Mutating a minibinder against a bacterial repeat domain-containing protein

The target is a bacterial repeat domain-containing protein from Albitalea terrae, or possibly a single domain of it. Its binding site combines strands rich in valine and threonine with loops rich in glycine and serine, offering both nonpolar surface and accessible backbone.

Target sequence: MAASCGGGGSDAGSPPFGTAGSGGLSPTKPTTPTSGTQALTVTVIGSGSVISSPAGVNCTSVCTTSFSRGTLVQLTATPGTGVTFSGWTGDCTGQSCSVSMTTDHKVVATFQ

The starting binder has 74 residues in three helices: SRRGIRKKYEELMEEALKERDKEKFLRDIQEYKRAVKEAAELMSEEERREIERALDELEEELIEEFERRLRELS

All structures and binding outcomes here are computed predictions, and none is measured.

The binder's first helix mainly meets the target's loops. Binder residues R3, G4 and K8 hydrogen-bond to the backbone of target G82, S47 and T60, respectively, while binder E11 also bonds to S47 and binder K7 lies against target V83. The second helix and the loop after it cover the strands around target T43, I45, V62 and V108. Each mutant is made from, and compared with, the best design so far, called the incumbent.

For the binder carrying R3L+L42W, predicted association with the target is strongly disfavored relative to the incumbent. In helix 1, R3 gives up its hydrogen bond to target G82, and leucine settles against target V83 instead. In helix 2, tryptophan presses on target K106 and V108, which L42 only grazes. The added packing may not repay the lost bond, though either mutation could be responsible. The starting design stays.

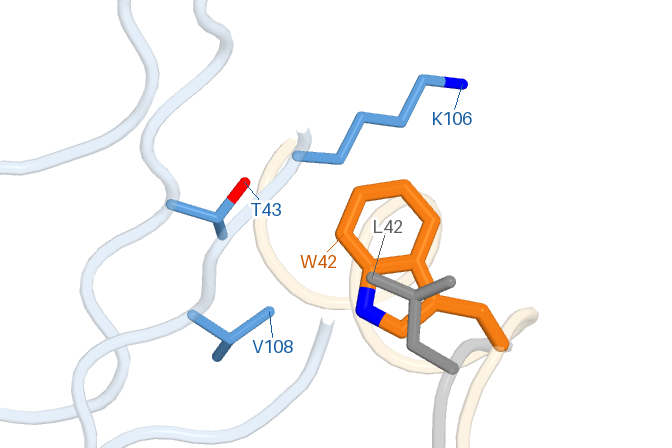
L42W beside target T43, K106 and V108, with the old side chain in gray, the new one in orange and target residues in blue. These views use one predicted model apiece and draw its polar contacts as dashes; the text counts only contacts that most of the models share.

The status of D28G+D56E is a greatly diminished predicted affinity. Neither position, in helices 2 and 3 respectively, keeps a regular contact with the target before or after. Even so, binder R3 loses target G82 and binder K8 loses target G46 and T60, while the backbone of binder S1 gains a hydrogen bond to target Q112. Glycine tends to destabilize helices, so an indirect effect through the fold is plausible. Neither mutation is kept.

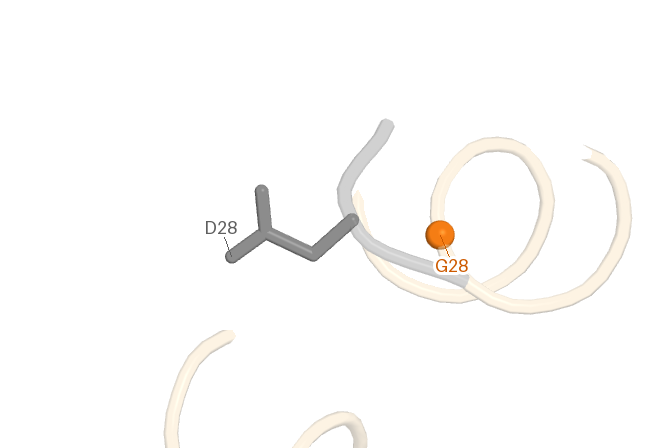
D28G, with no target residue near enough to draw.

When K8R+E11R is introduced into the incumbent, modelled binding declines sharply. In helix 1, K8 rests on target G46 and bonds to T60, and E11 bonds to target S47. The mutant cannot be placed reliably on the target, so its contacts are unknown. Arginine cannot accept a hydrogen bond as glutamate does, and two arginines a turn apart may crowd or repel each other. The incumbent stands.

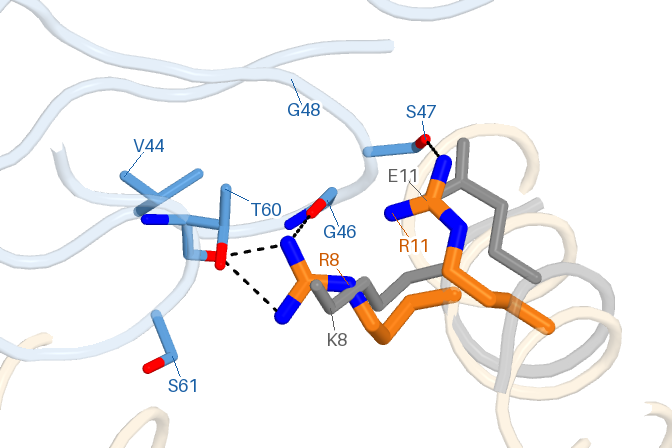
K8R+E11R near target G46, S47, T60 and S61.

For I5Q+K8G, the computed call is far worse. Binder I5, in helix 1, lightly brushes target I45 and G46, and glutamine makes that position polar. Glycine removes the entire side chain with which K8 reaches target G46 and T60. No dependable arrangement of the complex emerges, so lost contacts and a less stable helix are only likely explanations. The pair is dropped.

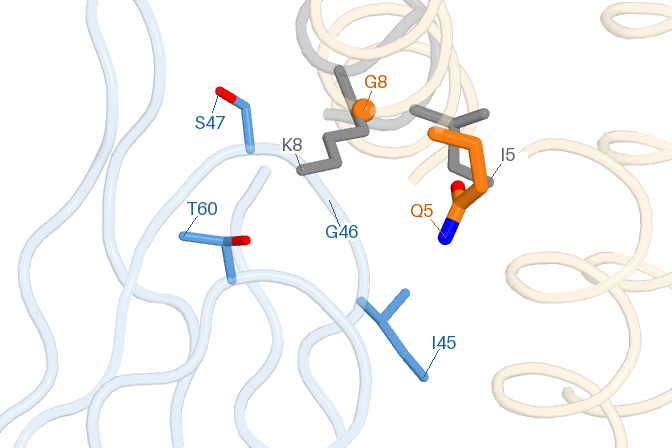
I5Q+K8G near target I45, G46, S47 and T60.

The A35V+M43E mutant's predicted grip on the target is much looser than before. In the incumbent, A35 of helix 2 sits against target V62, and M43 in the following loop covers target I45. The mutant's placement is uncertain. Valine may be too bulky for its spot, and glutamate would bring a charge onto nonpolar surface, where shedding water is costly. Neither is carried forward.

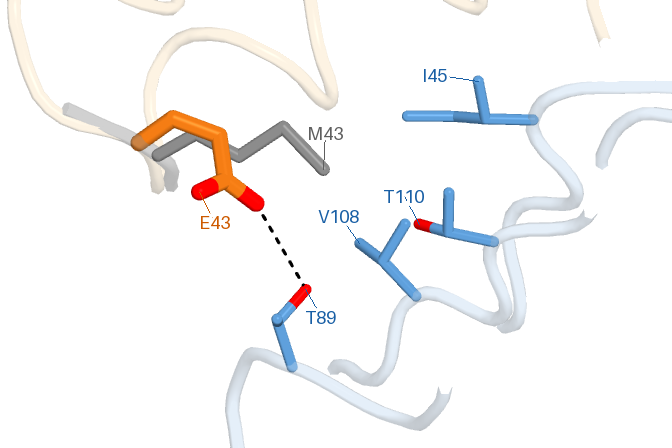
M43E beside target I45, T89, V108 and T110.

With K7S+E11Q introduced, the binder's computed affinity falls steeply. Position 7 trades its packing against target V83 for a hydrogen bond to target S47, while position 11 loses its own bond to S47 and merely skims it. Binder R3 also releases target G82, although the binder's S1 backbone picks up target Q112. The new bonds apparently do not replace the original network along helix 1, and the incumbent remains.

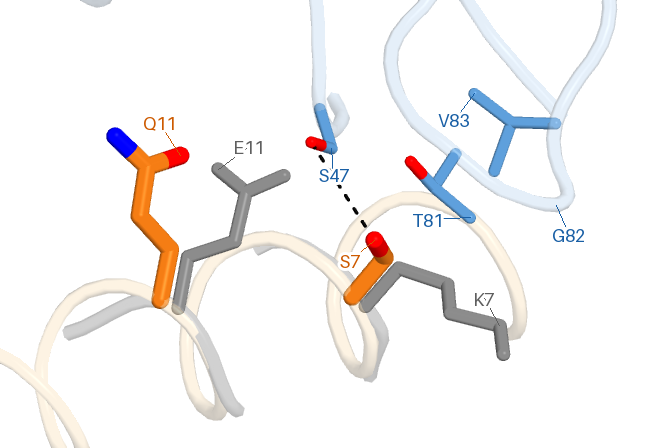
K7S+E11Q with target S47, T81, G82 and V83.

For the binder carrying K8T+Y32S, association is predicted to be heavily disfavored. Binder K8 and Y32 converge on target G46 from different helices, the lysine lying against it and the tyrosine bonding to its backbone. Both replacements have hydroxyls but are probably too short to span the same distances. The mutant has no trustworthy placement in which to check this, and it is set aside.

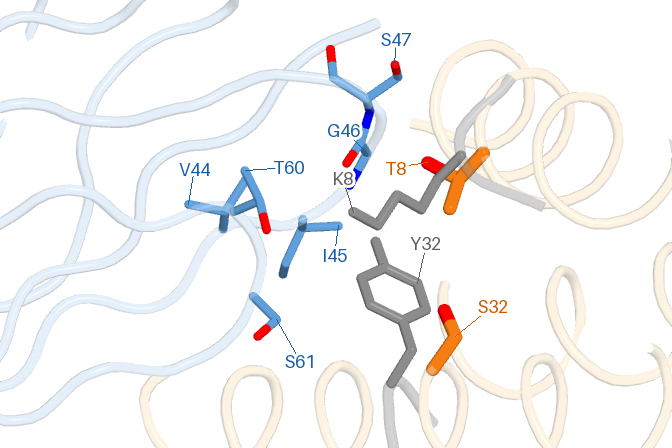
K8T+Y32S around target I45, G46, S47 and T60.

The status of I5A+Y32F is a much lower expected affinity. Alanine trims the binder side chain near target I45, and phenylalanine keeps the ring of Y32 but lacks the hydroxyl that bonds to target G46. The complex is again too uncertain to read. The hydroxyl may matter, but its effect cannot be separated from that of I5A. The starting design is still the incumbent.

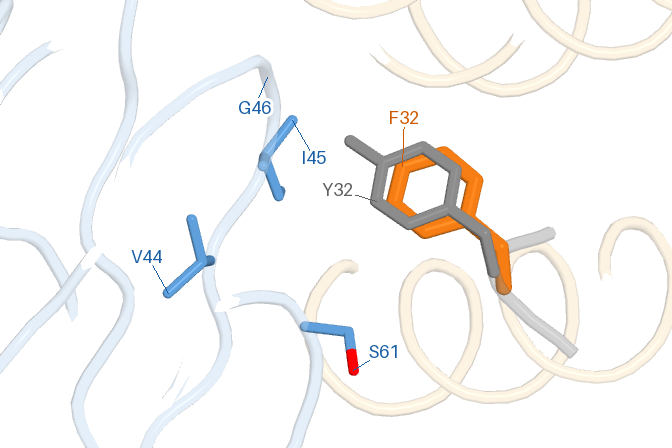
Y32F beside target V44, I45, G46 and S61.

When A39D+M43A is introduced, predicted binding declines. A39 in helix 2 fits against target T43 and V108, whereas aspartate makes only glancing contact there. Shortening M43 takes it off target I45 and leaves a faint touch on T89. Binder I51 now meets target I45, and binder E41 gains a backbone hydrogen bond to target T89 but sits near the like-charged target D91. Poorer packing and repulsion could both contribute, and the pair is not kept.

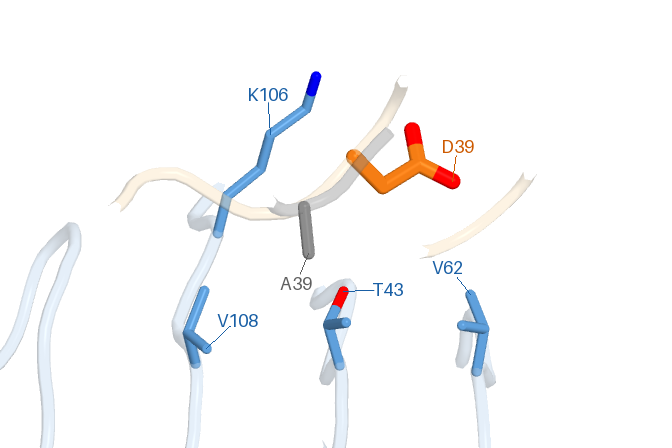
A39D among target T43, V62, K106 and V108.

For S1A+V36S, the predicted call is worse. At the binder's N-terminus, alanine skims target T110, F111 and Q112 just as serine does. The clearer change is in helix 2, where V36 lies snugly against target I45 and serine only brushes V44 and I45. Binder I51 again comes into contact with I45, but seemingly cannot make up for the missing nonpolar side chain. The incumbent is unchanged.

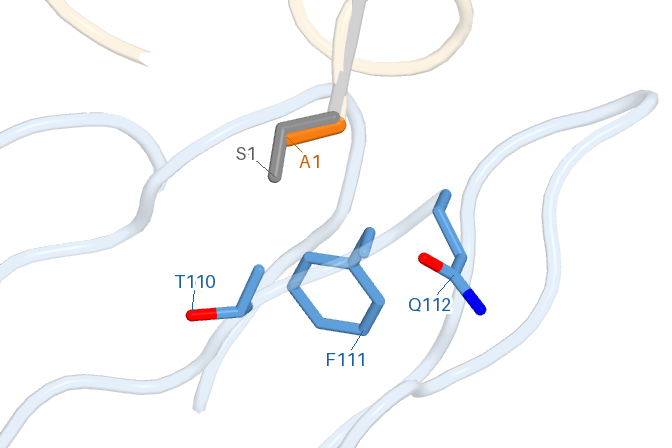
S1A beside target T110, F111 and Q112.

The S1L+K7N mutant's modelled grip is looser than the incumbent's. Leucine at the binder's tip makes only light contacts, as serine does. Asparagine at position 7 preserves the packing against target V83 and adds a hydrogen bond to the backbone of target T81. However, binder R3 loses its bond to neighboring target G82, which may cost more than the new bond supplies. Both mutations are left behind.

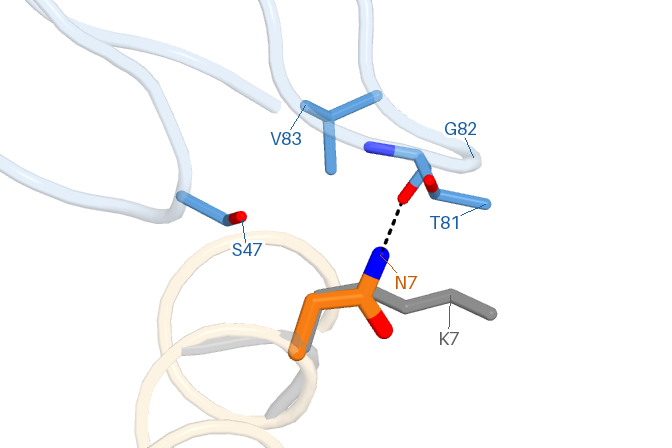
K7N with target S47, T81, G82 and V83.

With K7A+K8N introduced, predicted affinity falls a long way. Alanine abandons target V83 and just grazes S47. Asparagine keeps the target partners of K8 and adds a bond to the G46 backbone, and binder Y32 gains contact with target S61. Yet binder R3 loses its bond to target G82, and binder G4 and E11 lose theirs to S47. The shorter side chains may reseat helix 1 at their neighbors' expense. The incumbent holds.

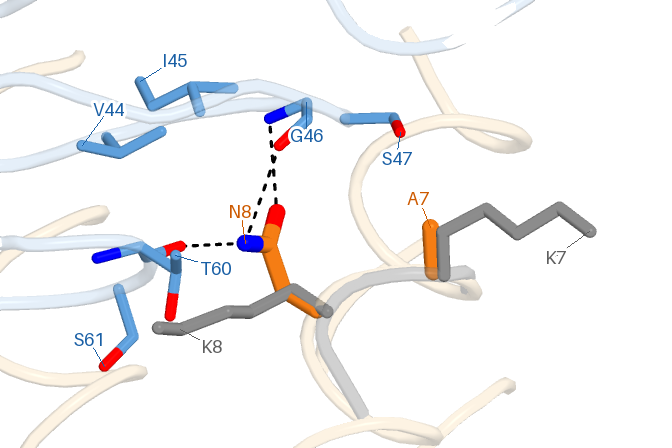
K7A+K8N near target G46, S47, T60 and S61, with the old binder overlaid on the new pose.

For the binder carrying R3N+E47K, predicted association is strongly favored over the incumbent. Asparagine preserves the hydrogen bond from position 3 to the target G82 backbone and also nestles against target Q112. A short amide may make that bond at a smaller cost in flexibility than a long arginine. Binder position 47, in helix 3, has no lasting target contact in either form, although its charge reversal could act indirectly, so the credit belongs to the pair. This mutant becomes the incumbent.

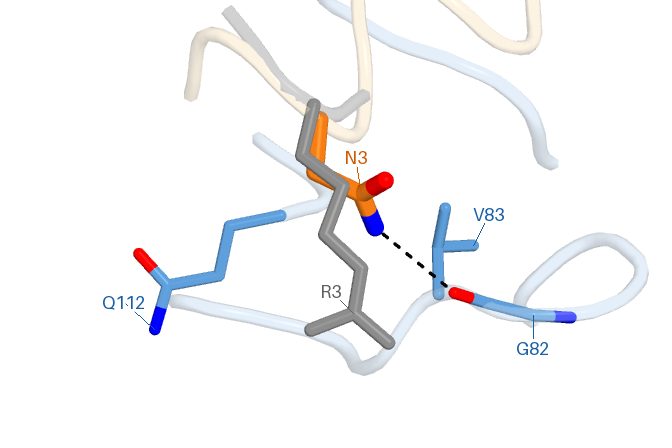
R3N beside target G82, V83 and Q112.

The status of Q30R+A39G is improved predicted affinity over the new incumbent. Both positions lie in helix 2, and position 30 has no persistent target contact before or after. Glycine weakens the contact of position 39 with target T43 and V108, but binder L42 now sits firmly against V108. Removing a methyl group may let the helix end settle closer, though Q30R could also contribute. Both are carried forward, alongside R3N+E47K.

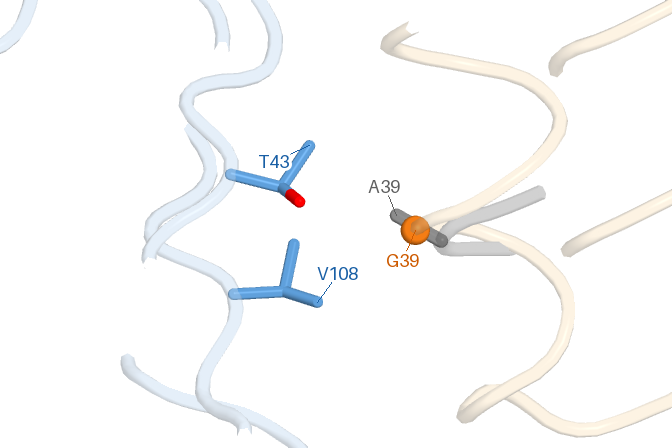
A39G next to target T43 and V108.

When N3S+K8Q is introduced into this incumbent, computed binding declines severely. The binder adopts a different pose. Serine at position 3 keeps neither target G82 nor Q112, and position 8 leaves target G46 and T60 to lie against V62. Changing two anchors of helix 1 together probably removes what holds it in register. The mutant is not adopted.

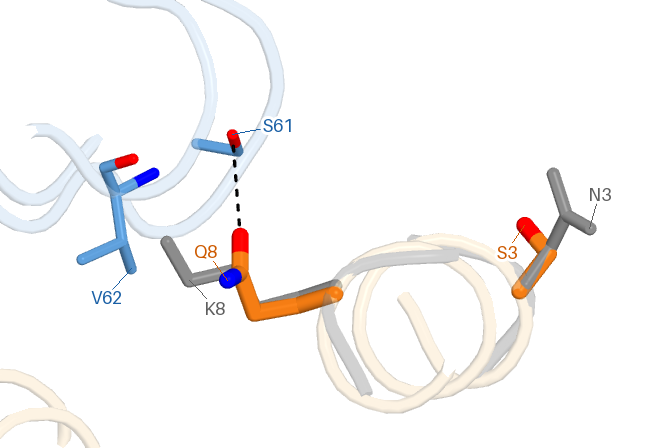
N3S+K8Q with target S61 and V62, the old binder overlaid on the new pose.

For N3T+L42M, the modelled call is far worse. Threonine only skirts target G82 and V83, without asparagine's hydrogen bond or its contact with Q112. Methionine at binder position 42 keeps target G90 and K106 but loses V108. Threonine may lack the reach, and methionine the branched shape, that these spots favor. The incumbent stays.

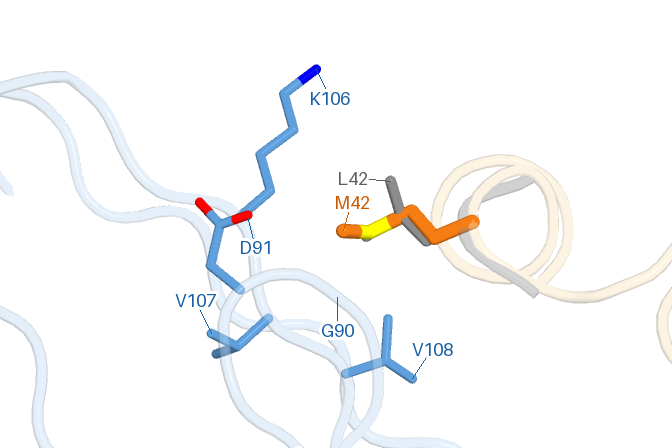
L42M near target G90, K106 and V108.

The best design overall carries R3N+Q30R+A39G+E47K. It is predicted to bind far better than the start, and its interface is modelled with confidence.

Final sequence: SRNGIRKKYEELMEEALKERDKEKFLRDIREYKRAVKEGAELMSEEKRREIERALDELEEELIEEFERRLRELS

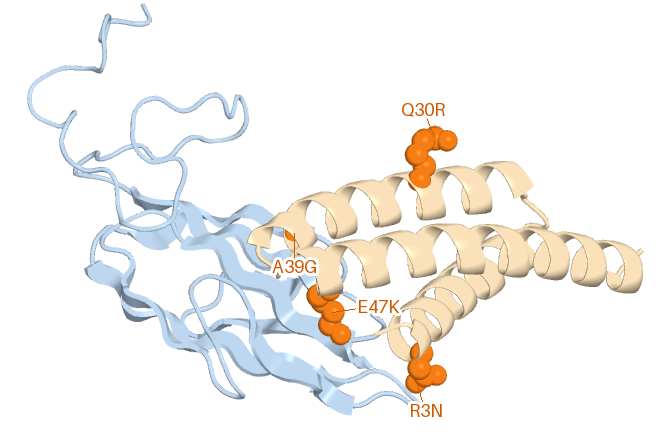
The whole final complex, with the target in pale blue, the binder in pale orange and the side chains that differ from the start as orange spheres.

Because every mutant changes two residues, the preferences of single positions are inferences. Along helix 1, the predictions favor polar groups with the reach to bond to the target's loops: asparagine at binder position 3 for target G82, lysine at 8 for the T60 backbone, and glutamate at 11 together with the G4 backbone for S47. Binder K7 supplies a long chain against target V83, and binder Y32 reaches from helix 2 to bond to target G46.

Over the strands, they favor closely fitted nonpolar residues: binder I5, V36 and M43 around target I45, binder A35 against target V62, and binder L42 against target G90, K106 and V108, with a very small residue at binder position 39. They argue against charged or polar replacements in this patch, against shortening binder K7 or K8, and against gaining a new contact at the price of the hydrogen bonds to target G82 and S47.